# Minibinder edits against Natranaerobius TsaE

The target is the tRNA threonylcarbamoyladenosine biosynthesis protein TsaE from Natranaerobius.

Target sequence: MIVKTTSTDHTMKIGERLARKLKQGDILLLTGDLGAGKTTFTKGIAKGLAITDHVTSPSFTIMSQYPGEKVYLYHFDLYRIEDSEEFLELGLTDFLYGNGVSVVEWSEKLEEYPDEYLSIDIKLDPEDAESRLINFTPQGSHFKEILEKLSQEVF

Starting binder: MTRRERLAARAARFLERLARIARRRGSPLYVQFRFRRRDGRLYPPLRYRVDPGGTIREFDPDDPELR

All structures and effects described here are computed, and none has been confirmed by experiment.

## I21F, Q32I and L66W

With I21F, Q32I and L66W, the variant is expected to bind about as well as the starting design, which remains the baseline. On the binder's helix, F21 keeps target E86 and L90 but loses E89. On its strand, I32 preserves the backbone hydrogen bonds to target M63 and Q65 and adds contact with T61. The loop residue W66 gives up target F60, so gains and losses may cancel.

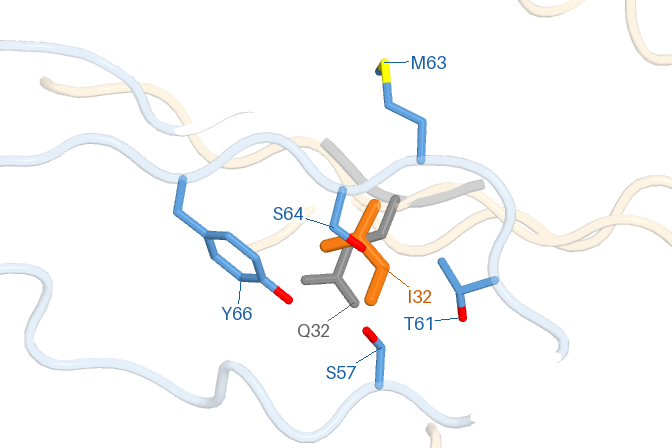
Q32I near target S57, T61, M63, S64 and Y66, with the old side chain gray, the new one orange and target residues blue. Dashes in these pictures mark polar contacts in a single prediction; only those that persist from model to model count as bonds in the text.

## R36Q

R36Q alone is expected to make a weaker binder. In the baseline, this loop arginine hydrogen-bonds to the backbone of target P67 and G68, while its own backbone bonds to Y72. The variant has no reliable predicted placement. Arginine's reach and multiple hydrogen-bond donors may help secure this end of the interface.

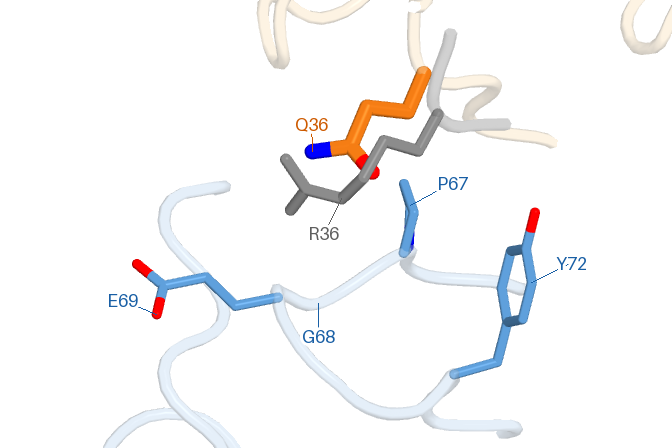
R36Q beside target P67, G68, E69 and Y72.

## Q32T, R36I and L66N

Combining Q32T, R36I and L66N also gives an expected weaker binder. The original residues meet the target's M63–Q65 strand, P67–G68 and F60, respectively, and the variant cannot be placed with confidence. Losing R36 again is a plausible cause, though it is not isolated here.

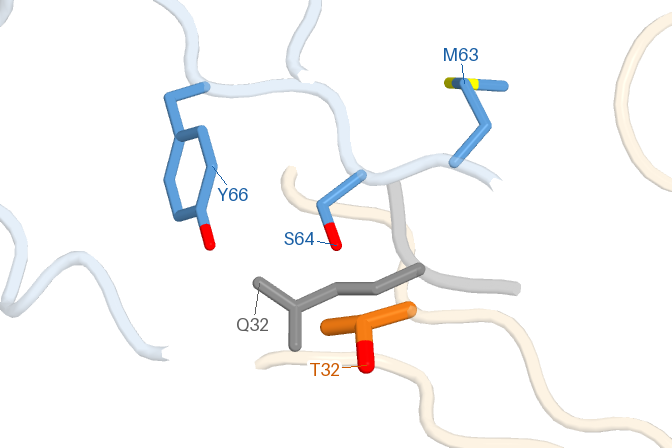
Q32T beside target M63, S64 and Y66.

## I21F, V31A and R34Q

The variant with I21F, V31A and R34Q is expected to be a stronger binder and becomes the baseline. F21 trades target E89 for the hydrophobic I81, keeping E86 and L90. On the binder's strand, A31 only grazes target T61 and M63, and Q34 retains the backbone bonds to Q65 without arginine's salt bridge to D53. Binder Y30 gains a backbone bond to target F60, suggesting longer strand pairing. No single edit can be credited.

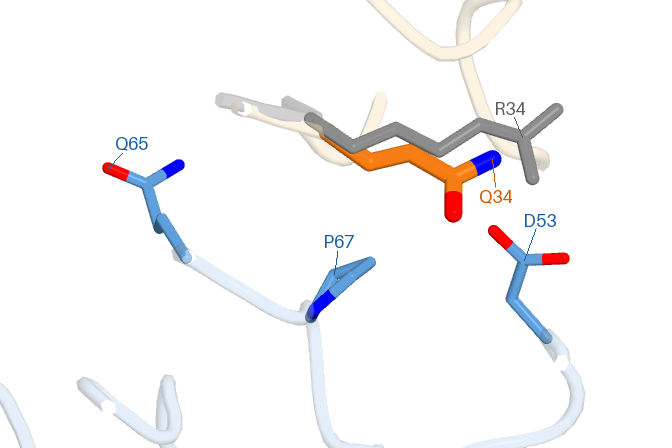
R34Q with target D53, Q65 and P67.

## Q32I

On its own, Q32I is expected to yield a much stronger binder, and it is carried forward. The baseline glutamine hydrogen-bonds to target T56, S57, S64 and Y66. Isoleucine instead nestles against S57, T61, S64 and Y66, keeping the backbone pairing with M63 and Q65. Its branched, strand-favoring side chain probably fills this site better. The same edit brought no net gain alongside I21F and L66W, so context appears to matter.

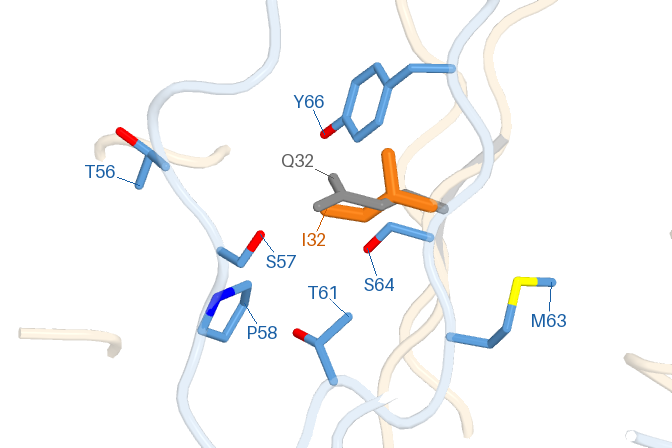
Q32I among target T56, S57, P58, T61, M63, S64 and Y66.

## F21I, I32E and L42N

A much weaker binder is expected from F21I, I32E and L42N. I21 loses target I81 and regains E89. E32 keeps its backbone bonds, but of isoleucine's four packing partners only target S64 remains. In the binder's loop, N42 leaves target P67 to hydrogen-bond with D53. Putting a charge where isoleucine fitted may be costly, although the edits are not separated.

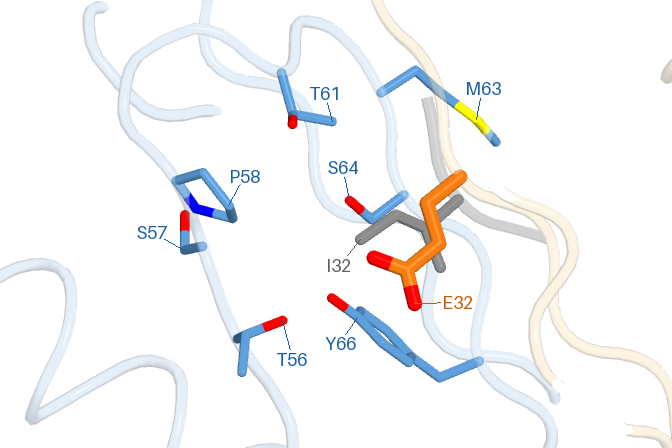
I32E among target T56, S57, P58, T61, M63, S64 and Y66.

## F21L, F33Y and L42F

Together, F21L, F33Y and L42F are expected to make a far weaker binder. L21 no longer reaches target I81, while F42 keeps P67 and adds T52. On the binder's strand, Y33 meets the same target M63, Q65 and F95 as phenylalanine. Its hydroxyl may suit this largely nonpolar spot poorly, but the contacts do not clearly explain so large a drop.

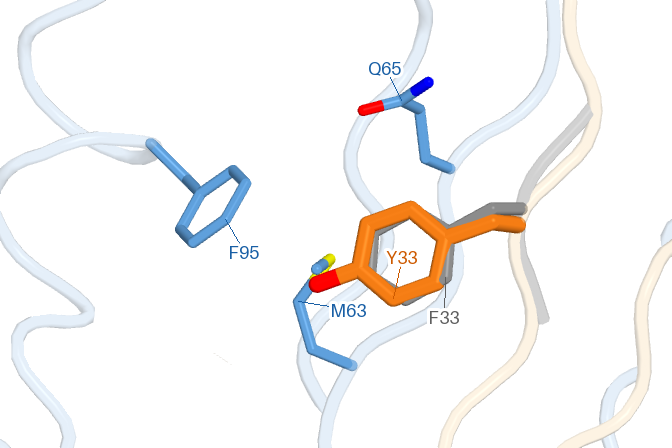
F33Y against target M63, Q65 and F95.

## L7Q, R25E and L29P

The L7Q, R25E and L29P variant is expected to be a much weaker binder, and its position on the target is uncertain. In the baseline, helix residue L7 touches target Y72 and strand residue L29 touches I62. R25 bonds to the target's R80 backbone and forms salt bridges with E82 and E86. Glutamate could repel those acids, and proline could distort the strand.

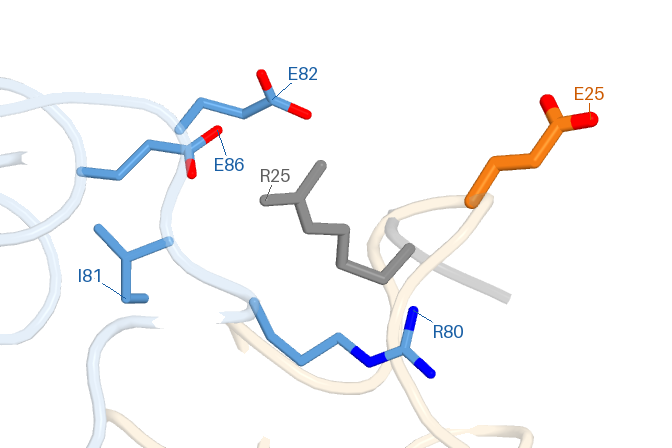
R25E near target R80, I81, E82 and E86, with the variant laid onto the earlier design's pose.

## L66I

L66I leaves expected binding essentially unchanged and is not kept. Both side chains rest against target P58, so this contact near the binder's C-terminus seems indifferent to their branching.

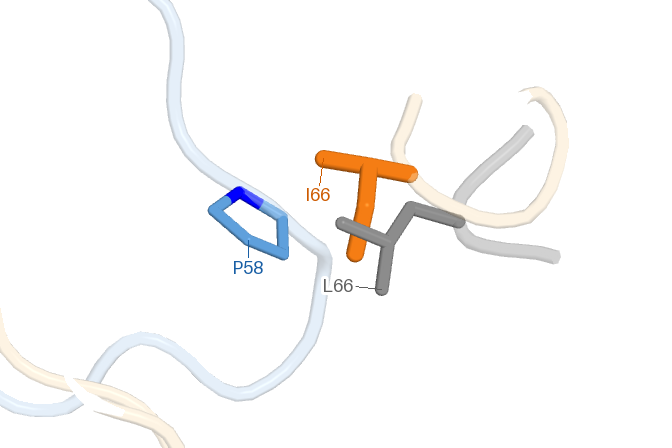
L66I next to target P58.

## F14V

With F14V alone, the design is expected to be a far weaker binder. Phenylalanine extends from the binder's helix to target I62, M63, L92 and F95, whereas valine reaches only the last two. Binder R10 and R17 also lose their contacts with target D94. The large ring probably fills the hydrophobic space between the target's strand and helix and steadies its own neighbors.

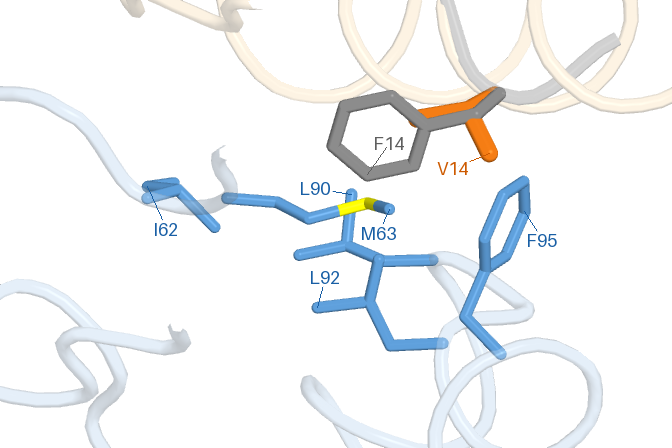
F14V among target I62, M63, L90, L92 and F95.

## F14L, R17N and A31P

F14L, R17N and A31P likewise produce an expected much weaker binder. No dependable complex emerges, so the new contacts are unknown. Leucine removes the ring at 14, asparagine cannot reproduce R17's salt bridge to target D94, and proline may disrupt the binder's strand. Any of these could contribute.

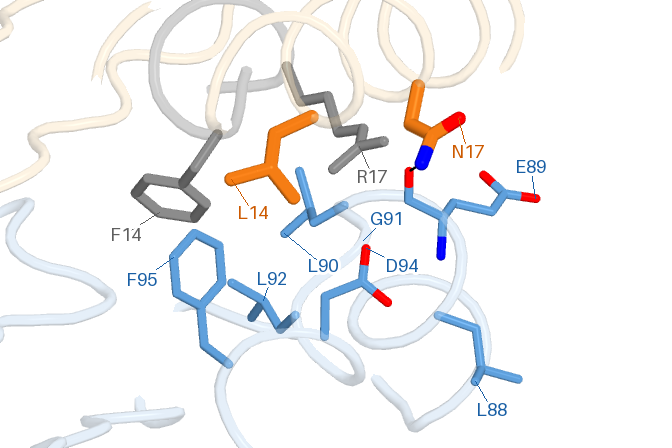
F14L and R17N near target L88, E89, L90, G91, L92, D94 and F95.

## R10Q and P28H

R10Q with P28H is expected to be a stronger binder, and both edits enter the baseline. On the binder's helix, Q10 gives up target Y74 but keeps F95 and the hydrogen bond to the D94 backbone. In the loop before the binder's strand, H28 lies against target F60, which proline only brushed. Ring-to-ring contact may help, but neither edit is tested alone.

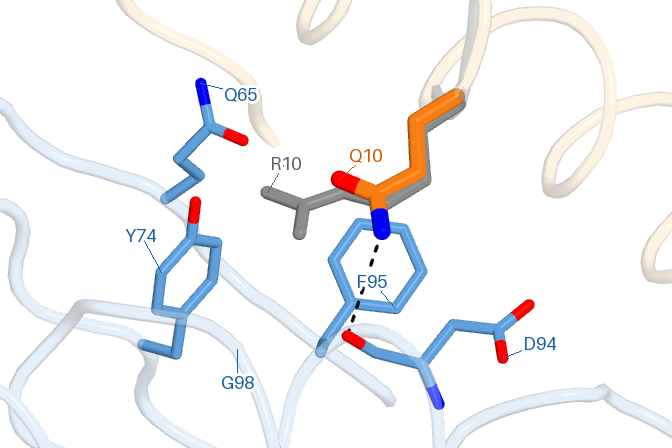
R10Q near target Q65, Y74, D94, F95 and G98.

## F14M and I32E

Pairing F14M with I32E gives a variant expected to be a far weaker binder. It has no trustworthy placement. Baseline F14 contacts target L92 and F95, and I32 contacts S57, T61, S64 and Y66. Swapping a rigid ring for a flexible chain and a hydrophobic residue for a charged one plausibly undermines both anchors.

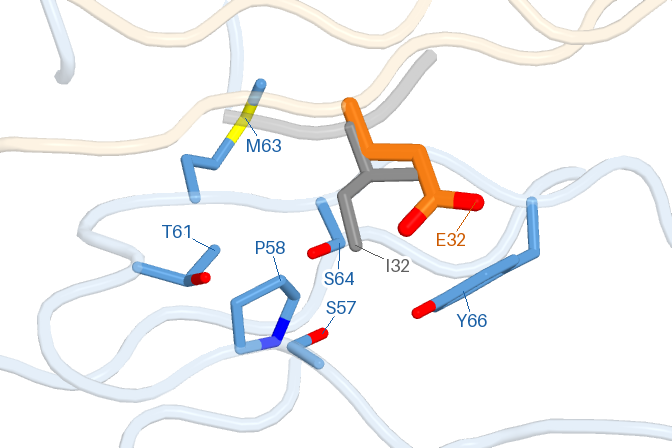
I32E among target S57, P58, T61, M63, S64 and Y66.

## R4E, Y30K and Y43D

A stronger binder is expected with R4E, Y30K and Y43D, making this the new baseline. Binder positions 4 (helix) and 43 (loop) have no persistent target contact before or after. On the strand, K30 loses target P58 but still touches F60 and T61 and keeps its backbone bonds to F60 and I62. Binder I32 picks up target P58, and F21 regains I81. These small shifts leave the gain largely unexplained.

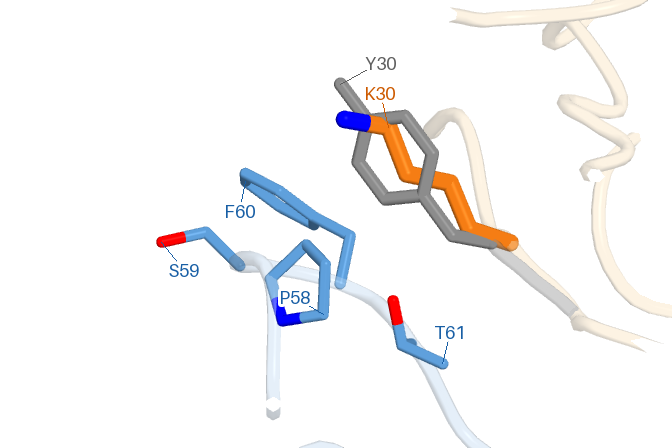
Y30K beside target P58, S59, F60 and T61.

## S27R

S27R is expected to be neither a stronger nor a weaker binder, so the baseline stands. The loop serine has no stable target contact, while arginine bonds to the target's R80 backbone and pairs with E86. Binder R25 and R24 lose those same interactions, respectively, suggesting that the arginines merely exchange partners.

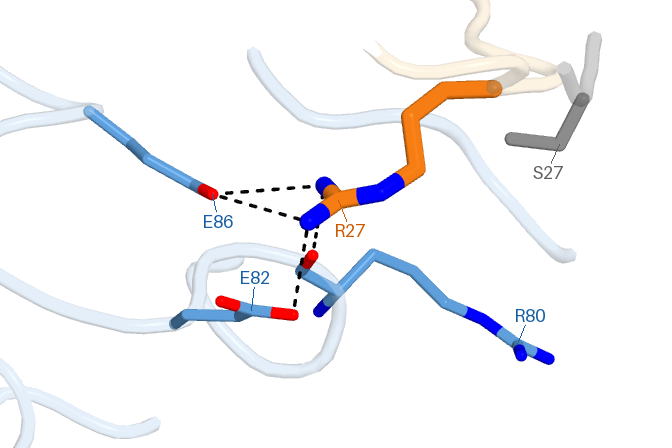
S27R near target R80, E82 and E86.

## S27R and L42I

Expected binding is again about level with S27R and L42I, and neither is kept. R27 bonds to the target's R80 backbone and forms salt bridges with E82 and E86, while binder R24 loses E86. I42 touches target P67 just as leucine does. Extra positive charge here seems redundant.

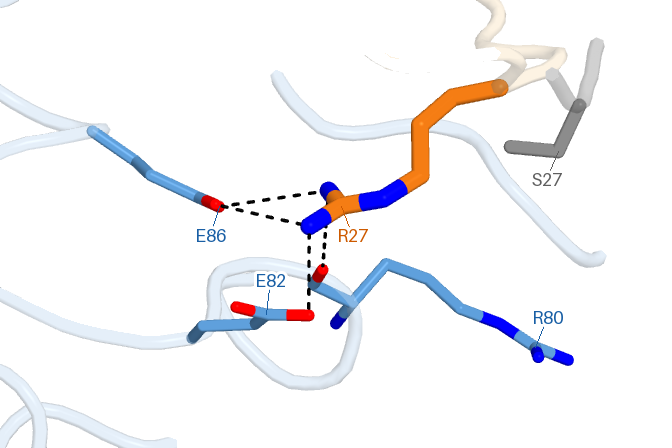
S27R with target R80, E82 and E86.

## The resulting design

The best design carries R4E, R10Q, I21F, P28H, Y30K, V31A, Q32I, R34Q and Y43D. It is expected to be a much stronger binder than the start, and its interface is predicted with confidence.

Final binder: MTREERLAAQAARFLERLARFARRRGSHLKAIFQFRRRDGRLDPPLRYRVDPGGTIREFDPDDPELR

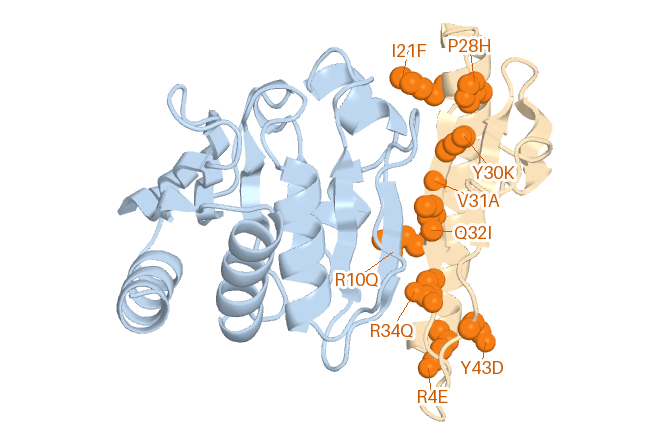
The final complex, with the target pale blue, the binder pale orange and side chains that differ from the start as orange spheres.

## What the predictions favor

The predictions favor a binder strand whose positions 30, 32 and 34 pair by their backbones with target F60–Q65, alongside a helix covering target E86–F95. The clearest side-chain preferences are isoleucine at binder 32, against target T61, S64 and Y66, and phenylalanine at 14, against L92 and F95. Arginine at 36, near target P67 and Y72, is also supported by a single edit, though on an earlier baseline.

The evidence for phenylalanine at binder 21 and 33 comes only from combined edits. Binder R17, R24 and R25 complement target D94, E86 and E89, but another arginine at 27 adds no predicted benefit. Avoid shrinking F14 or replacing R36. Glutamate at 25 or 32 and proline at 29 or 31 also look unfavorable, though each appears only alongside other edits.